Nanobody variants against a bacterial polyketide cyclase/dehydrase, swap by swap

The target is a bacterial polyketide cyclase/dehydrase, and the sequence used here may be just one domain of it: MTTSWSRSYCQEITASPEKVWAVLADVSTWKEWNAGVEAIEIEGAFASGVWFSMVLPDNEVFRSQLIDVSVPLHFVDATWIGETVVRVTHSIEPLPMDRCRVTFTANAEGPEAQDIGDGASADFPEVLVSLAMYVEKR
The starting nanobody, which serves as the first template, is: QVQLVETGGGLVQPGGSLKLSCAASGSKLSHYRSGWYRQAPGKQRELVATMTVTGRTDSEDSVKGRFTISRDNAKNTVYLQMNSLKPEDTAVYYCNARFVFSRKLQYWGQGTQVTVSS

Co-folded model of the target and the binder:
Amino acid sequence: MTTSWSRSYCQEITASPEKVWAVLADVSTWKEWNAGVEAIEIEGAFASGVWFSMVLPDNEVFRSQLIDVSVPLHFVDATWIGETVVRVTHSIEPLPMDRCRVTFTANAEGPEAQDIGDGASADFPEVLVSLAMYVEKR
Amino acid sequence: QVQLVETGGGLVQPGGSLKLSCAASGSKLSHYRSGWYRQAPGKQRELVATMTVTGRTDSEDSVKGRFTISRDNAKNTVYLQMNSLKPEDTAVYYCNARFVFSRKLQYWGQGTQVTVSS
């Protein structure tokens, strides 16, 4: 039986959508605001179809694919954990006065989607706060 | 939600062996980094051994060569084989499981007492 699961978290950031996009699209910054990323390498430009590899703090390595990139509004990546895929949509909604709202939406589909989705998104609130702090201090 | 239940603790003489078990329900341990921790009276809980999602293991220097962590996916159980036990190994031993992509989504068992005494 295939199940599906979804959860969203958001954070307002006192910065323009373009400033936030510049940080998100530069994967070399991710280790500075995402404690779950020890290292990251992308296999090309930040564009649809391109793969990137993340090294987690326990030296586990995972590959993800950018499957939709819409500058400067959103991007989606996909990660396979066994037969289950987790897609994370990173959306930027402009707000007045050079602010924006950033939303990370995790969708999990496949066996054990709830447990895998819960685990994949559990840190997002803290990651989003750290992203805001990183962007805002620059 | 994952539940973890430890068994296998007890009283053993110095130099003896014990095998601890941690049975999981509610999710497959293969999605989790597994670990054994211990806490002696009056001390902070300390890491003893870990196993990554892919099965790589590591152990604390004070137990390296004596303790081995392993996992049986069919039984959804992680083990700690403890050999050459010493009185300083006396502690409550806890099983921990942390989801592979999360620094905060983790579960603990209630612990099992290991006492090494003549």
Every structure and every binding outcome below is computed, taken from how a structure prediction model rated each variant's interface, and none of it was measured in a lab. Residues are numbered straight along each chain as shown, not by an antibody scheme.

The first variant combined p.Lys28Leu in the first CDR loop with p.Val53Leu and p.Thr54Val in the second. In terms of binding, the trio was predicted to be a large step backward from the template, which stayed as it was. In the template, the binder's Lys28 formed a salt bridge with Glu112 of the target, the backbone of Val53 hydrogen-bonded to target Glu60, and Thr54 made only slight contact with Glu60. The model could not place the variant reliably. Giving up a positive charge beside an acidic residue probably hurt, but the three swaps can't be separated.

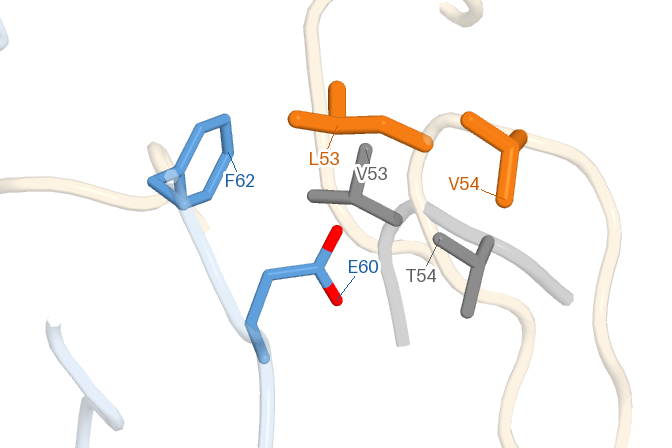
Close-up of p.Val53Leu and p.Thr54Val near the target's Glu60 and Phe62, with the old side chains in gray, the new ones in orange and the target's residues in blue. The close-ups each come from a single predicted structure, whose polar contacts are dashed; the text goes by what most predictions agree on, which may be fewer bonds.

Next came p.Arg103Leu and p.Leu105Ile, both in the third CDR loop. Binding to the target under this pair was predicted to be improved, so it became the new template. Leu103 kept both contacts that Arg103 had: packing against the target's Ala35 and a backbone hydrogen bond to Asp123. Ile105 settled against target Ala122, where Leu105 had made only light contact with Gly119 and Ala122. Elsewhere, the binder's Arg33 gained a salt bridge with target Asp58. A greasy side chain plausibly suits Ala35 better than a charged one, though the pair was only tested together.

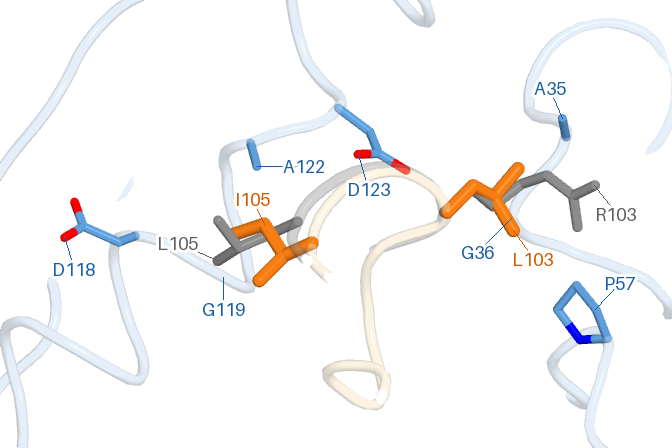
Close-up of p.Arg103Leu and p.Leu105Ile, with Ala35, Gly36, Pro57, Asp118, Gly119, Ala122 and Asp123 of the target.

The next variant carried one swap, p.Ser102Ala, also in the third CDR loop. If I had to sum it up in a word, it'd be worse, and by a wide margin in the model's prediction. The template was kept. Ser102 had hydrogen-bonded to the target's Asp123. Alanine is nearly the same size but has no hydroxyl, so it can't make that bond from its side chain, and the model no longer found a dependable binding arrangement. The missing hydroxyl is the likely reason.

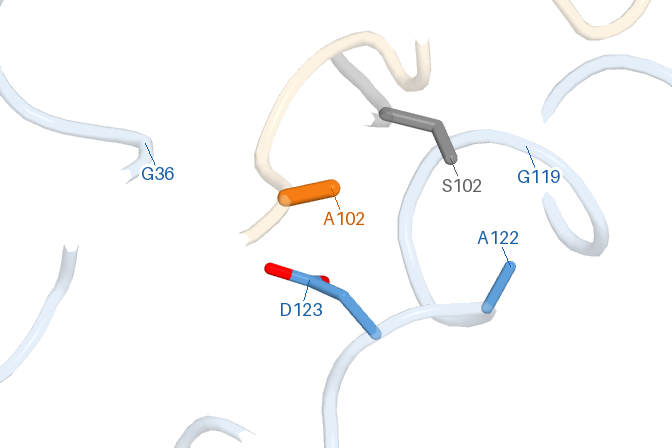
Close-up of p.Ser102Ala, with Gly36, Gly119, Ala122 and Asp123 of the target.

Then p.Val53Ile, p.Arg98Lys and p.Phe101Leu were tried together. The binder bearing them was predicted to underperform the template, so none was carried forward. Ile53 kept the backbone hydrogen bond to target Glu60 but lost Val53's packing there. Lys98 gained a salt bridge with target Asp58, where Arg98 had made no steady contact. Leu101 still touched Phe62 and Ile81 of the target and picked up Ala120, but lost Leu56. The smaller, non-aromatic side chain at 101 may have filled the greasy patch less well, but this bundle can't prove it.

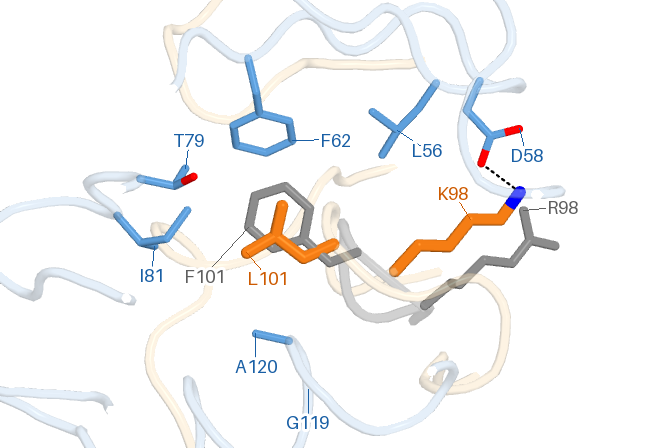
Close-up of p.Phe101Leu and p.Arg98Lys, with Leu56, Asp58, Phe62, Thr79, Ile81, Gly119 and Ala120 of the target.

Position 101 was then tested alone, with p.Phe101Val. In terms of binding, this was predicted to be a large step backward from the template, which didn't change. Phe101 packed against the target's Leu56, Phe62 and Ile81, all hydrophobic. Valine is hydrophobic too, but much smaller and not aromatic, and the model could no longer settle on a credible complex. Lost bulk is the simplest inference.

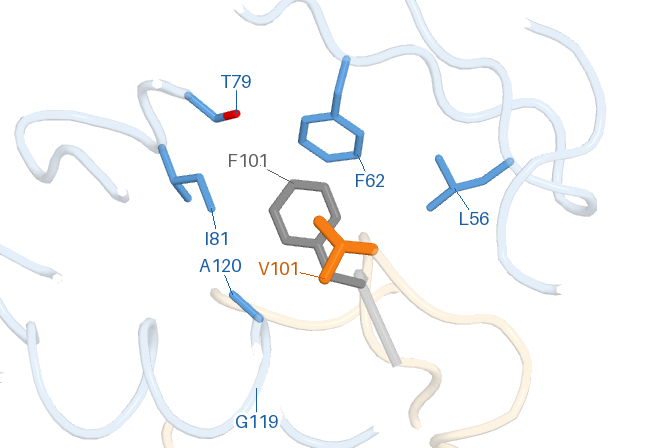
Close-up of p.Phe101Val, with Leu56, Phe62, Thr79, Ile81, Gly119 and Ala120 of the target.

Another single swap followed, p.Leu103Tyr. Binding to the target under it was predicted to be badly impaired, and the template kept its leucine. Leu103 had rested on the target's Ala35 while its backbone hydrogen-bonded to Asp123. With tyrosine there, no trustworthy placement came out. Tyrosine is bulkier and carries a polar hydroxyl, so it may simply not fit where leucine did.

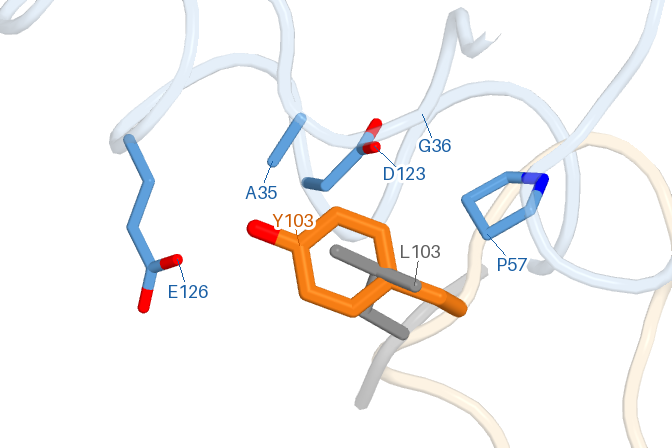
Close-up of p.Leu103Tyr, with Ala35, Gly36, Pro57, Asp123 and Glu126 of the target.

The following variant held p.Arg33Ser in the first CDR loop, p.Val53Ile in the second and p.Val100Pro in the third. If I had to sum up the set in a word, it'd be better, as predicted, and it became the template. Arg33 gave up its salt bridge with target Asp58, while Ser33 hydrogen-bonded to Glu60 instead. Ile53 kept Val53's contacts with Glu60 and also reached the target's Phe62. Pro100 held the same neighbors as Val100, Glu60 and Phe62. Proline's rigidity may have helped steady the loop, but no single swap can claim the gain.

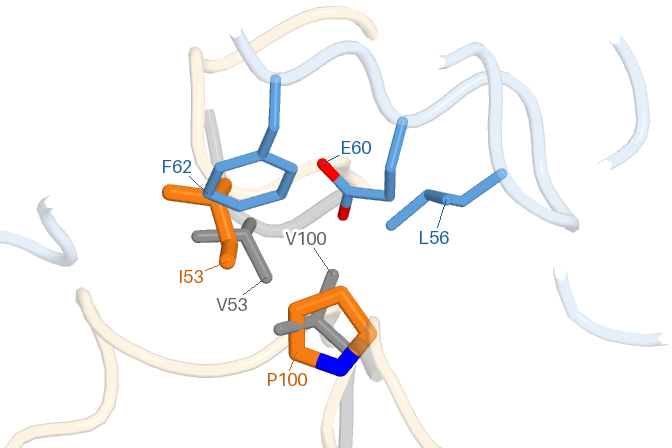
Close-up of p.Val100Pro and p.Val53Ile, with Leu56, Glu60 and Phe62 of the target.

Position 102 came up again with p.Ser102Gly. The binder bearing it was predicted to underperform the template by a large margin, and serine stayed. As with alanine, the hydroxyl that could bond to the target's Asp123 was gone. Glycine also removes the side chain altogether and makes the backbone more flexible, and again the model gave no reliable pose.

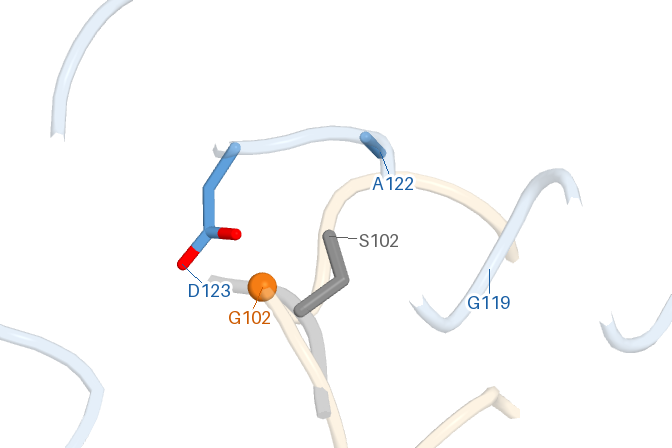
Close-up of p.Ser102Gly, with Gly119, Ala122 and Asp123 of the target.

In the first CDR loop, p.His31Tyr was tried alone. In terms of binding, it was predicted to be neither a gain nor a loss relative to the template, so it wasn't carried forward. His31 packed against the target's Ile81 and Ile116 and hydrogen-bonded to Glu112. Tyr31 kept the packing and lay against Glu112, but without the hydrogen bond, and nearby Lys28 lost its own contacts with Glu112. Both side chains are aromatic rings, which may be why the packing survived; the retained and lost contacts perhaps balanced out.

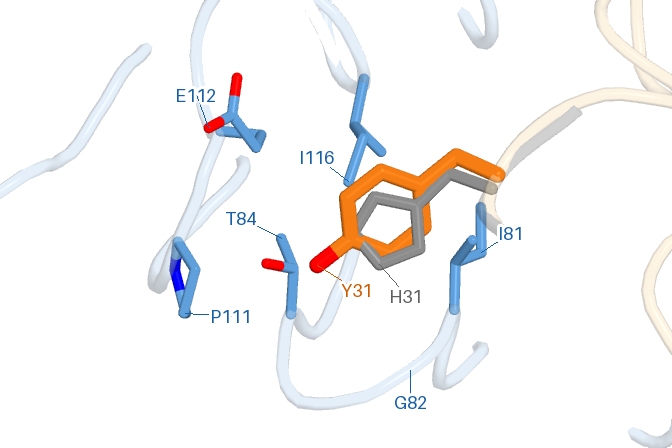
Close-up of p.His31Tyr, with Ile81, Gly82, Thr84, Pro111, Glu112 and Ile116 of the target.

Next was p.Pro100Gln in the third CDR loop. Binding to the target under this swap was predicted to be heavily impaired, and proline was retained. Here the contacts explain little: Gln100 touched the same target residues as Pro100, Glu60 and Phe62, and the binder's Lys28 even gained a salt bridge with Glu112. A flexible, polar side chain against Phe62 may be a poorer match than a rigid, nonpolar one, but that is only an inference.

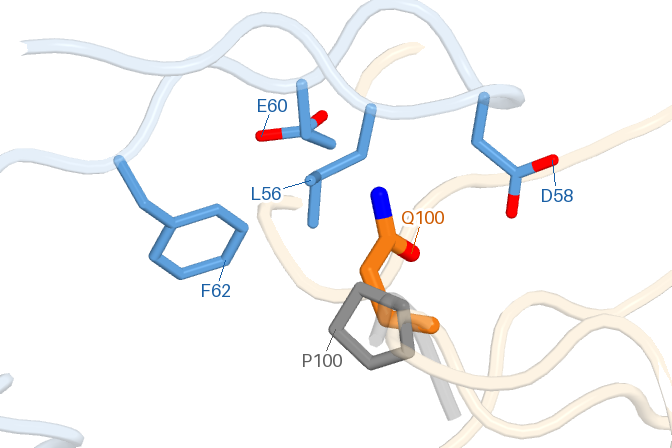
Close-up of p.Pro100Gln, with Leu56, Asp58, Glu60 and Phe62 of the target.

A third replacement at 102 was p.Ser102Asn. If I had to sum it up in a word, it'd be worse, again by a wide predicted margin, and the template was unchanged. Asparagine, unlike alanine or glycine, can still hydrogen-bond, yet the model found no solid pose to replace serine's bond with the target's Asp123. Since asparagine is larger, small size probably matters here as well as polarity.

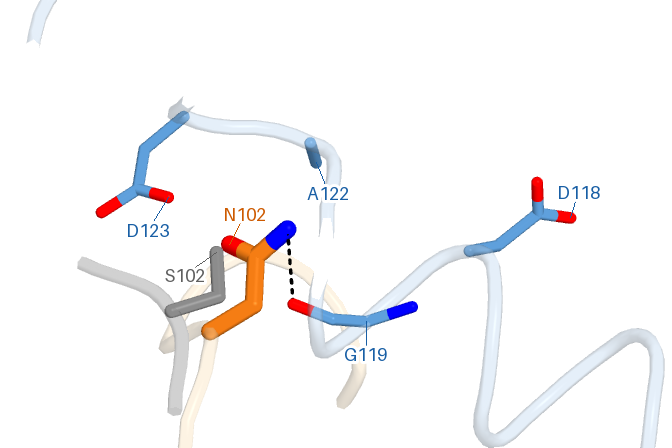
Close-up of p.Ser102Asn, with Asp118, Gly119, Ala122 and Asp123 of the target.

The next variant had p.Ser34Met, at a position in the first CDR loop with no steady target contact. The binder bearing it was predicted to outperform the template, and it took over that role. Met34 didn't touch the target either. The changes were nearby: the binder's His31 and Tyr32 both gained hydrogen bonds to target Asp115, while the backbone bonds from Gln1 to Asp115 and from Lys28 to Glu112 were lost. Any benefit is therefore presumably indirect, perhaps through the larger hydrophobic side chain supporting the loop from within.

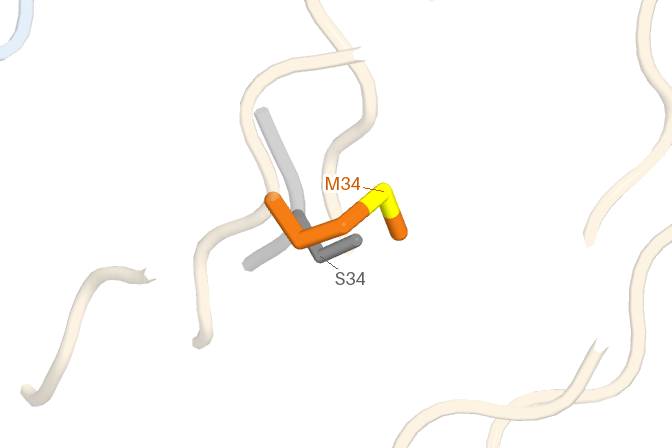
Close-up of p.Ser34Met, where no target residue lies close enough to be drawn.

Back in the third CDR loop, p.Phe99Trp was tested. In terms of binding, it was predicted to be a large step backward from the template, which kept phenylalanine. Phe99 packed against the target's Ile116, Gly119 and Ala120; Trp99 kept the first two and lost Ala120. The hydrogen bonds from the binder's His31 and Tyr32 to target Asp115 also went, though His31 gained one to Glu112. The bigger ring system was possibly too bulky for this spot.

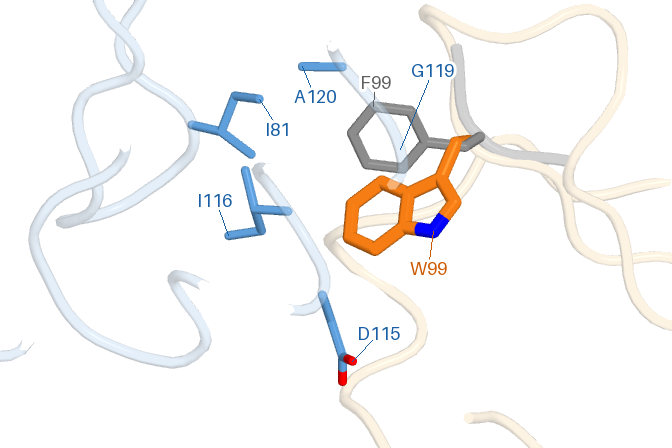
Close-up of p.Phe99Trp, with Ile81, Asp115, Ile116, Gly119 and Ala120 of the target.

The same position then received p.Phe99Pro. Binding to the target under this swap was predicted to be improved, and it joined the template. Pro99 packed against Asp115 and Gly119 of the target, giving up Ile116 and Ala120. His31 lost its contacts with Asp115 and Glu112, but the backbones of Val2 and Lys28 gained hydrogen bonds to Asp115 and Glu112 respectively. A compact, rigid residue may suit this site better than a large ring, which fits the tryptophan result too.

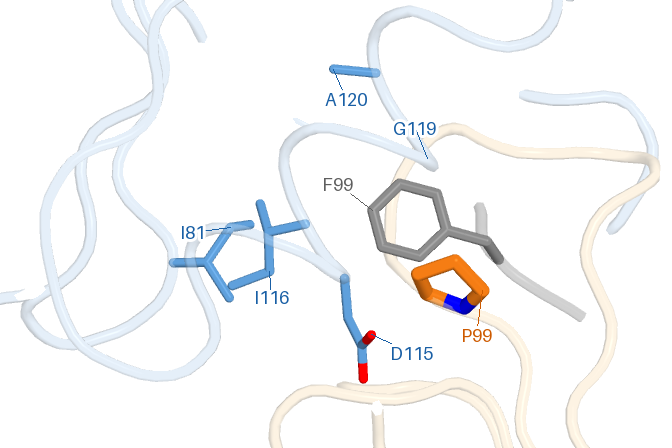
Close-up of p.Phe99Pro, with Ile81, Asp115, Ile116, Gly119 and Ala120 of the target.

Another variant joined p.Pro99Gly, p.Pro100Val and p.Leu103Arg, all in the third CDR loop. If I had to sum up the trio in a word, it'd be worse, with a large predicted drop, and the template stood. Pro99 had packed against the target's Asp115 and Gly119, Pro100 against Phe62, Ile81 and Ile116, and Leu103 against Pro57. None of this could be placed with confidence afterward. Losing two rigid prolines may have loosened the loop, but the swaps weren't tested apart.

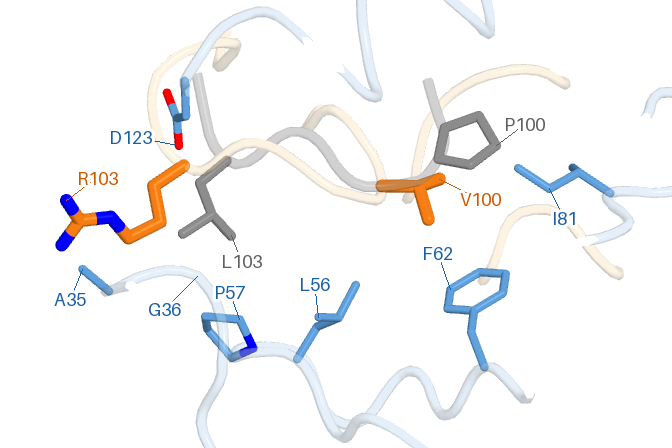
Close-up of p.Leu103Arg and p.Pro100Val, with Ala35, Gly36, Leu56, Pro57, Phe62, Ile81 and Asp123 of the target.

That leaves the p.Phe99Pro variant as the overall best, predicted to be far better than the starting nanobody, with a confidently modelled interface: QVQLVETGGGLVQPGGSLKLSCAASGSKLSHYSMGWYRQAPGKQRELVATMTITGRTDSEDSVKGRFTISRDNAKNTVYLQMNSLKPEDTAVYYCNARPPFSLKIQYWGQGTQVTVSS

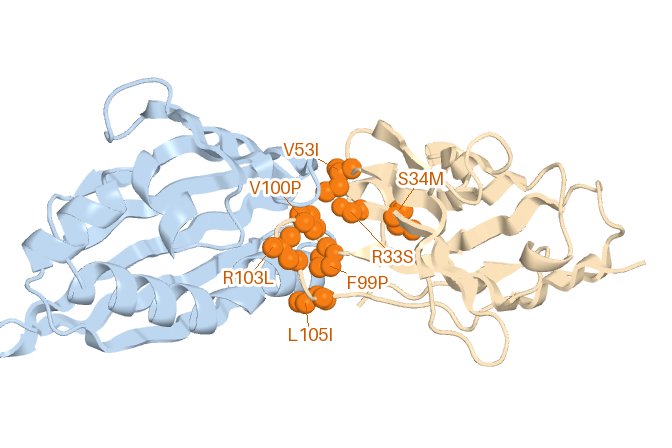
The whole final complex, with the target in pale blue, the binder in pale orange and the side chains that differ from the start as orange spheres.

So what does this target want from a binder? The predictions favor a third CDR loop that does most of the work. Position 101 should stay a large aromatic: phenylalanine sits among the target's Phe62, Thr79, Ile81, Val86 and Ala120, valine alone failed badly, and leucine was in a losing bundle. Position 102 should stay serine, since alanine, glycine and asparagine were all far worse; small and hydroxyl-bearing seems to be the requirement, even though the final model shows Ser102 against Gly119 rather than bonded to Asp123. At 103, leucine is favored and tyrosine is not; arginine looks less suitable, but was only judged in bundles.

Proline is favored at 99, where tryptophan should be avoided. It is also the best choice seen at 100, where glutamine was far worse, though proline's own gain there came in a bundle.

The target's acidic residues reward polar and positively charged partners. In the final model, Lys28 pairs with Glu83, Arg98 with Asp58 and Lys104 with Asp123, while Ser33 and Tyr32 hydrogen-bond to Glu60 and Asp115. Replacing Lys28 with a greasy residue looks risky, though that was tested only in a group. Isoleucine at 53 appeared in both a losing and a winning bundle, so its value is unsettled. Position 31 tolerates histidine or tyrosine, and methionine at 34 is favored without touching the target, a reminder that residues behind the interface can matter too.